# Mutating a minibinder against the GMP synthase ATP-PPase domain

Our target was the ATP-PPase domain of the glutamine-hydrolyzing GMP synthase from Flavobacterium psychrophilum.

Target sequence: FTPNAFVSDMVAELKEKLQDDKVVLGLSGGVDSTVAAVLLHQAIGKNLYCIFVNNGLLRKNEFQSVLDQYKGMGLNVKGVDAGDRFLSELAGISDPETKRKTIGRVFIEVFDDESKIIENVKWLAQGTIYPDVIESVSVKGPSATIKSHHNVGGLPDYMKLQIVEPLRMLFKDEVRRVGATLGIDAELLGR

Starting binder sequence: QRRRELERALRRGMAEALERLLELNEKYHEAVDEGDVESAEAYAEEIKKLKKILDRYRRAVQRLQ

Predicted complex (target, then binder):
Amino acid sequence: FTPNAFVSDMVAELKEKLQDDKVVLGLSGGVDSTVAAVLLHQAIGKNLYCIFVNNGLLRKNEFQSVLDQYKGMGLNVKGVDAGDRFLSELAGISDPETKRKTIGRVFIEVFDDESKIIENVKWLAQGTIYPDVIESVSVKGPSATIKSHHNVGGLPDYMKLQIVEPLRMLFKDEVRRVGATLGIDAELLGR
Amino acid sequence: QRRRELERALRRGMAEALERLLELNEKYHEAVDEGDVESAEAYAEEIKKLKKILDRYRRAVQRLQ
């Protein structure tokens, strides 16, 4: 595995696949979404629209610091401070599983609202890596699967985005090595 | 040269196996929605076996790093 070859091949693949289409990407402050964003930025530039959502778990100065780092890399990123909404939706919830589902749902709703502002968006980019794909295929038997069937809602039918996942065949250590090749700050790669 | 050829072959095998895993996952959920318990259990077993194969590919690729 050579990170330079991966970057060259993936940027060429993304250019061919995406052309002049607009792509939206949710930034989490984590390494996977950051590496995906920088790769996409190299491929499609201004047509990449990044949305960085503060869910209330980041301190205000941390949110702004990470947002400034993203802008410093040249990313087209909009910061959305949704902390009050997350706290309101989590009020009165003590069950860890219910909290996790609520956090996921609210994030998707905030992201969907912000994505609708971008005219003619055709793609949703995700920082999905190989372990995430394997984990998403989880079978427990018919009865157990029925209980958990509707954990995360999909995008609304009228907002039919195609999916692009540049990192889906990479392991976590490979993602970090690609990030280093792309010149991403070591502090961000360590998160 | 030989090491690179082996890694490329392993990663191609991983990609093919991953596509099968996702196809099986779709069929598993279809069987569950239809209430076809026998098919759903068969697909679940195939998925488990394929995950083990994918894990073997993963370990083999990492050993070449």

All structures and outcomes here came from computation, and none from experiment.

## 1. Mutant p.Gln62Glu

The mutation p.Gln62Glu was predicted to be a wash. In the starting design, our first parent, Gln62 on the binder's second helix rested against the target's Phe171. Glutamate has much the same shape with a negative charge, but the mutant could not be placed reliably, so its contacts told us nothing. The parent stayed.

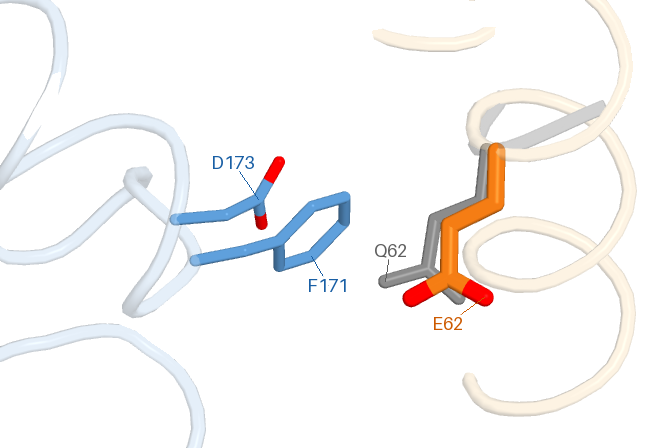
The site of p.Gln62Glu, with the old side chain in gray, the new one in orange, and the target's Phe171 and Asp173 in blue. Here and below, any dashes link polar atoms that lie close in one sampled model; the description keeps to bonds found in a majority of the models.

## 2. Mutant p.Asn25Asp

By prediction, p.Asn25Asp left the binder holding the target about as tightly. Both asparagine and aspartate at this first-helix position lay against the target's Val137, so similar shape may have mattered more than charge. Elsewhere, some contacts formed and others lapsed. We kept Asn25.

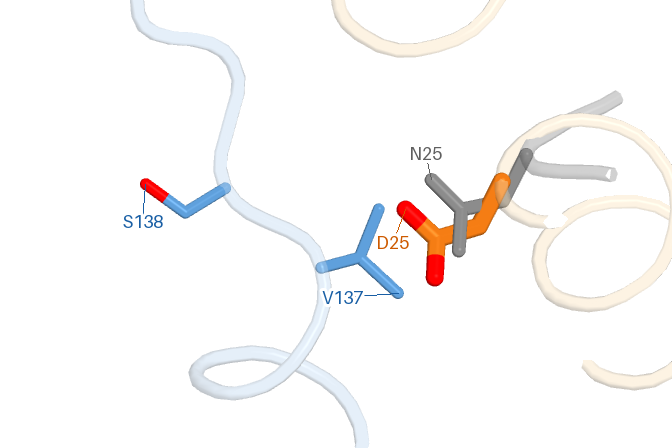
The mutation p.Asn25Asp beside the target's Val137 and Ser138.

## 3. Mutant p.Glu26Arg

The computed verdict on p.Glu26Arg was slightly improved binding. Neither residue at this first-helix position made lasting contact with the target, but the binder's Glu19 gained a salt bridge to the target's Arg168. Any benefit of reversing the charge was therefore probably indirect. This mutant became the parent.

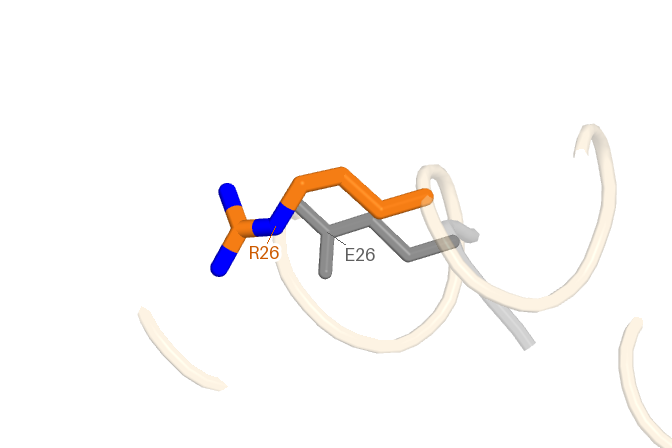
The mutation p.Glu26Arg, with no target residue near enough to draw.

## 4. Mutant p.Arg58Met, p.Gln62Met

Together, p.Arg58Met and p.Gln62Met were a predicted setback. Both second-helix positions touched the target's Phe171 before and after, and you might expect methionine to suit an aromatic ring. Farther along the interface, however, the binder's Val32 and Glu41 lost their respective contacts with the target's Ile146 and Pro142. Those losses may explain the result, though we could not blame either mutation alone. The parent stood.

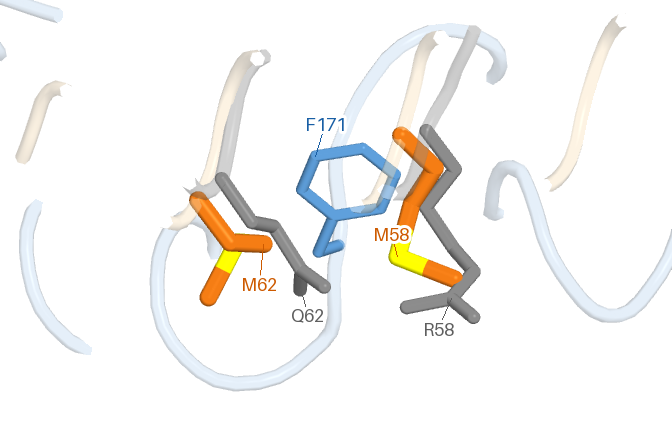
The mutations p.Arg58Met and p.Gln62Met around the target's Phe171.

## 5. Mutant p.Asp55Lys, p.Arg58Met

As modelled, p.Asp55Lys with p.Arg58Met left the binder gripping the target less tightly. On the second helix, Asp55 had lacked a steady partner, whereas Lys55 reached the target's Ile134 and formed a salt bridge with its Glu135. The binder's Met58 kept arginine's contact with the target's Phe171 and added Tyr130 and Pro131.

Against those gains, the binder lost the salt bridge from Glu19 to the target's Arg168 and a hydrogen bond from Gln65 to the target's Arg177. The contacts did not clearly explain why the balance was unfavorable, and the parent was unchanged.

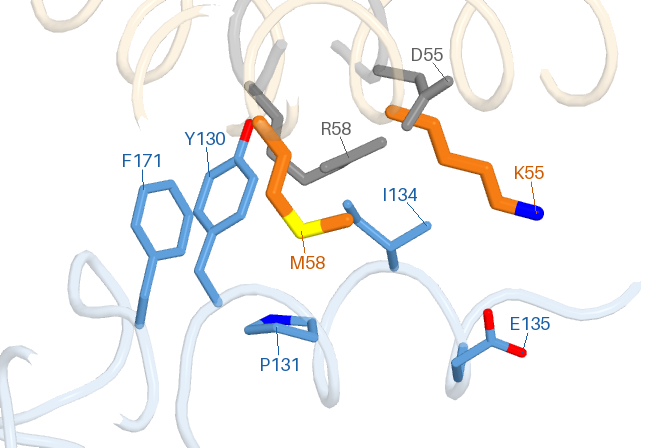
The mutations p.Asp55Lys and p.Arg58Met with the target's Tyr130, Pro131, Ile134, Glu135 and Phe171.

## 6. Mutant p.Leu54His

For p.Leu54His, the predicted verdict was reduced binding. Leu54, on the binder's second helix, only grazed the target's Tyr130 and Ile134. A bulky polar ring may have fitted poorly there, but without a dependable structure for the mutant, that remained a guess. We left it behind.

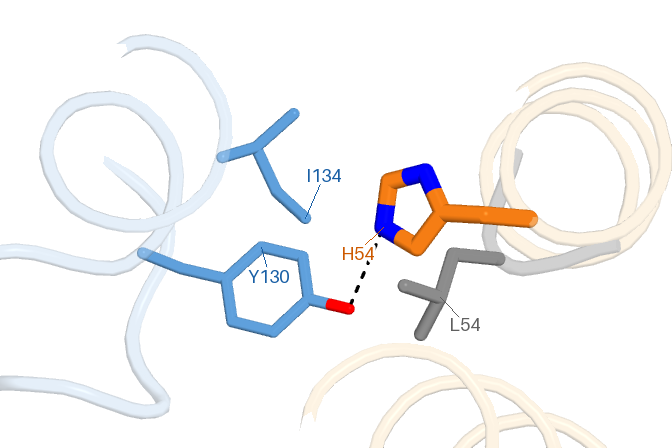
The mutation p.Leu54His near the target's Tyr130 and Ile134.

## 7. Mutant p.Leu54Ala, p.Asp55Lys, p.Arg58Met

The combination of p.Leu54Ala, p.Asp55Lys and p.Arg58Met was predicted to be an improvement. The binder's Ala54 settled against the target's Ile134, which leucine had only brushed, and Lys55 joined it there. Met58 again spread from the target's Phe171 onto Tyr130 and Pro131. On the first helix, Met14 gained a backbone hydrogen bond with the target's Tyr130, while Ala15 and Leu22 met the target's Met169 and Val133, respectively.

Now recall mutant 5, which lost the same salt bridge and hydrogen bond as this one and differed in sequence only by keeping Leu54. In this background, then, alanine made the difference, perhaps because a smaller side chain let the helices sit closer to the target. All three mutations entered the parent.

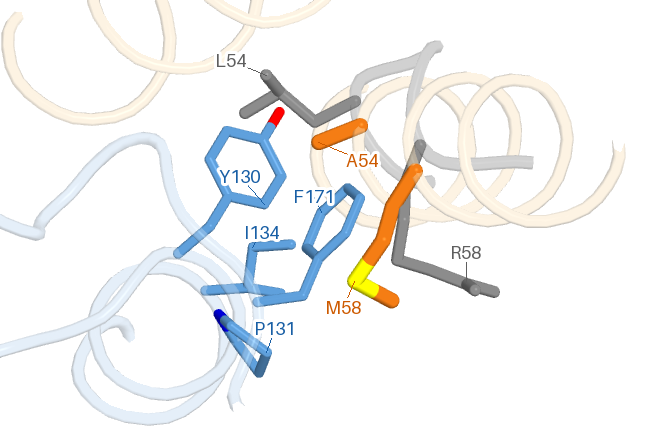
The mutations p.Leu54Ala and p.Arg58Met with the target's Tyr130, Pro131, Ile134 and Phe171.

## 8. Mutant p.Ala54Ser, p.Met58Trp

With p.Ala54Ser and p.Met58Trp, the binder was expected to hold the target far less tightly. Ser54 kept alanine's contact with the target's Ile134 and engaged its Tyr130, including through a backbone hydrogen bond. Trp58 still touched the target's Pro131 and Phe171, but no longer Tyr130.

The binder also lost the Met14 hydrogen bond, along with the contacts of Tyr28 with the target's Val139 and of Lys55 with the target's Ile134. The large indole may have shifted the helices, or serine's hydroxyl may have been costly to bury. We kept neither.

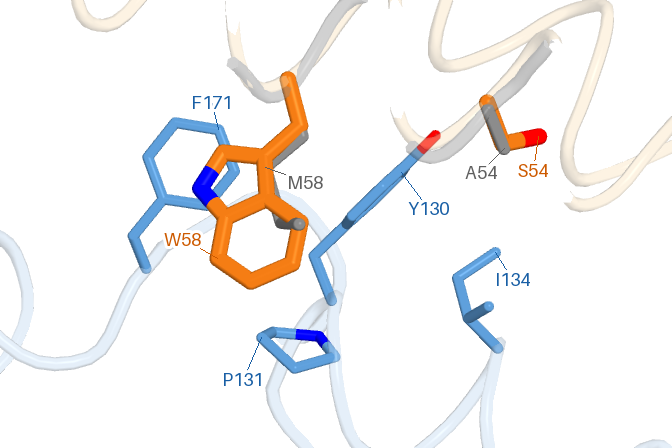
The mutations p.Ala54Ser and p.Met58Trp facing the target's Tyr130, Pro131, Ile134 and Phe171.

## 9. Mutant p.Ala9Arg, p.Gln62Met

The modelled verdict on p.Ala9Arg with p.Gln62Met was improved binding. Position 9, on the first helix, had no stable target contact before or after. Met62 lay on the target's Phe171 as glutamine had, and the binder's Tyr28 and Val32 gained, respectively, a hydrogen bond and a packing contact with the target's Thr145.

A more hydrophobic partner for that phenylalanine was a tempting explanation. But Met62 had also been part of the setback in mutant 4, so either its surroundings mattered or Arg9 helped indirectly. Both mutations were carried forward.

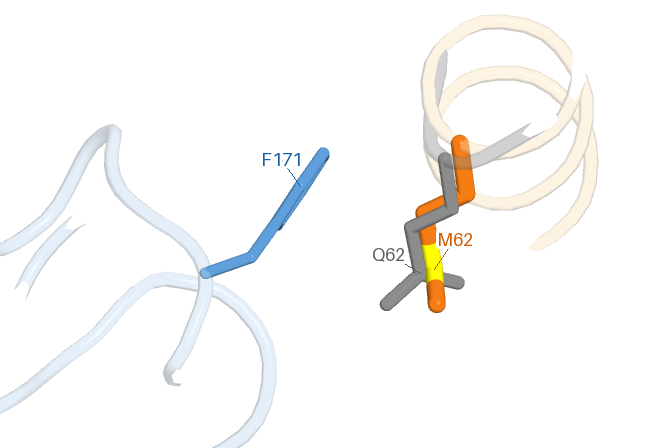
The mutation p.Gln62Met next to the target's Phe171.

## 10. Mutant p.Lys55Asp

The reversion p.Lys55Asp was computed to be a setback. The binder's Lys55 had leaned on the target's Ile134, which aspartate scarcely reached, and new first-helix contacts with the target's Arg168 and Met169 did not compensate. Here we had position 55 in isolation. Lysine's long hydrocarbon stem plausibly suited isoleucine better than a short acid did, and it stayed in the parent.

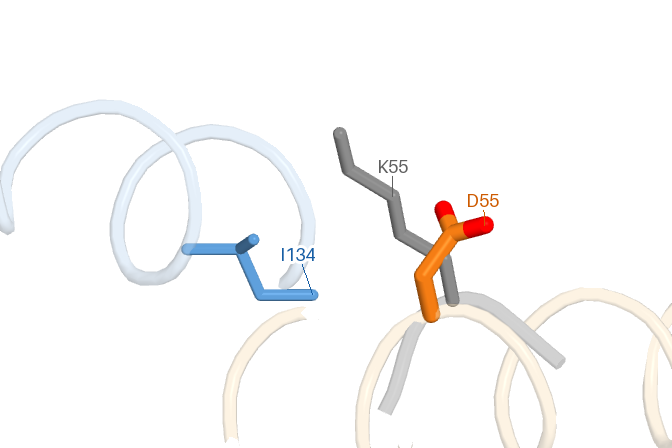
The mutation p.Lys55Asp beside the target's Ile134.

## 11. Mutant p.Lys55Asp, p.Gln65Arg

Pairing p.Lys55Asp with p.Gln65Arg left the binder with a looser predicted hold. At the binder's C-terminus, Gln65 had hydrogen-bonded to the target's Glu174. Arginine formed salt bridges with the target's Asp173 and Glu174 and touched its Phe171, but also approached its positively charged Arg177. Meanwhile, Asp55 again hardly met the target's Ile134. The new bridges apparently could not offset the costs, and the parent remained.

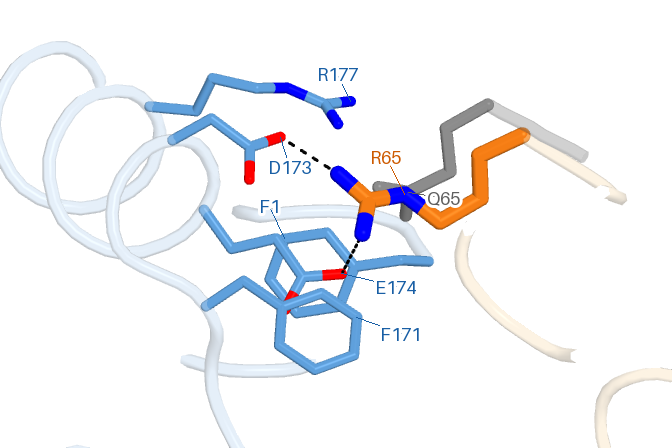
The mutation p.Gln65Arg among the target's Phe1, Phe171, Asp173, Glu174 and Arg177.

## 12. Mutant p.Leu18Lys, p.Ala44Met

The predicted verdict on p.Leu18Lys with p.Ala44Met was greatly reduced binding. Leu18, on the first helix, had nestled against the target's Tyr130 and Val133. Lysine kept those contacts and reached the target's Met169 and Arg168, bringing two positive charges together. On the second helix, Met44 touched the target's Pro142 instead of Val139, and the binder's Tyr28 lost that valine too. Repulsion, crowding or both could have been responsible. Neither mutation was retained.

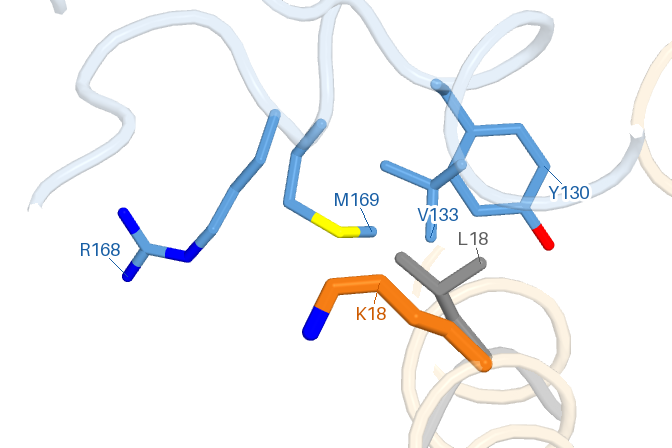
The mutation p.Leu18Lys with the target's Tyr130, Val133, Arg168 and Met169.

## 13. Mutant p.Lys51Phe, p.Met58Ile

Combining p.Lys51Phe and p.Met58Ile was predicted to be a large setback. On the parent's second helix, Lys51 had hydrogen-bonded to the backbone of the target's Ile134 and Val137, which a phenylalanine side chain cannot do. Branched isoleucine might also have lacked methionine's reach across the target's Tyr130, Pro131 and Phe171. No trustworthy structure emerged to test either idea, and we kept the parent.

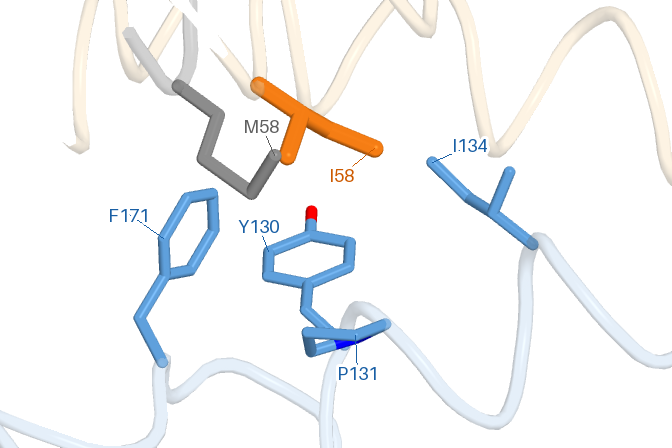
The mutation p.Met58Ile near the target's Tyr130, Pro131, Ile134 and Phe171.

## 14. Mutant p.Ala40Ile

In the calculations, p.Ala40Ile left the binder attached about as tightly. Ala40, early in the second helix, had touched the target's Pro142, whereas the larger isoleucine found no consistent partner. Nearby contacts with the target's Val139 and Ile146 faded as others appeared with its His149, Arg168 and Met169, perhaps evening things out. Ala40 stayed.

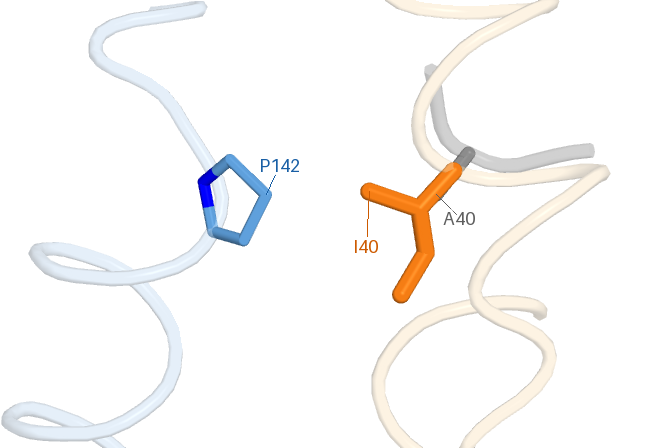
The mutation p.Ala40Ile beside the target's Pro142.

## What this target wanted from a binder

The best design was mutant 9, carrying p.Ala9Arg, p.Glu26Arg, p.Leu54Ala, p.Asp55Lys, p.Arg58Met and p.Gln62Met. Its predicted binding was far better than the starting design's, with moderate confidence in the modelled interface.

Final binder sequence: QRRRELERRLRRGMAEALERLLELNRKYHEAVDEGDVESAEAYAEEIKKLKKIAKRYMRAVMRLQ

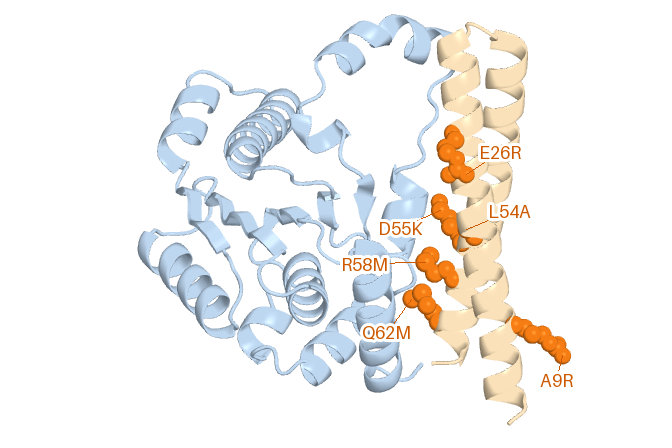
The whole final complex, with the target in pale blue, the binder in pale orange, and side chains that differ from the start as orange spheres.

So what should you take home? The predictions favored nonpolar cover for the target's Tyr130, Pro131, Val133 and Phe171, supplied by the binder's Met14, Leu18, Met58, Val61 and Met62, although neither new methionine was tested alone. Around the target's Ile134, they favored a small alanine at binder position 54 and a long lysine at 55, with Lys51 bonding to the target's backbone.

The binder's Leu21, Tyr28, Val32, Ala44 and Ile47 extended the interface along the target from Val137 to Ile146. At the other end, the binder's Glu7 bonded to the backbone of the target's Phe1, and Arg11 paired with the target's Glu174.

The predictions disfavored histidine at binder position 54 and aspartate at 55. They went most strongly against three pairs: Ser54 with Trp58, Lys18 with Met44, and Phe51 with Ile58. Above all, they favored neighbors that fitted together, since Lys55 and Met58 paid off as a pair only once Leu54 had shrunk to alanine.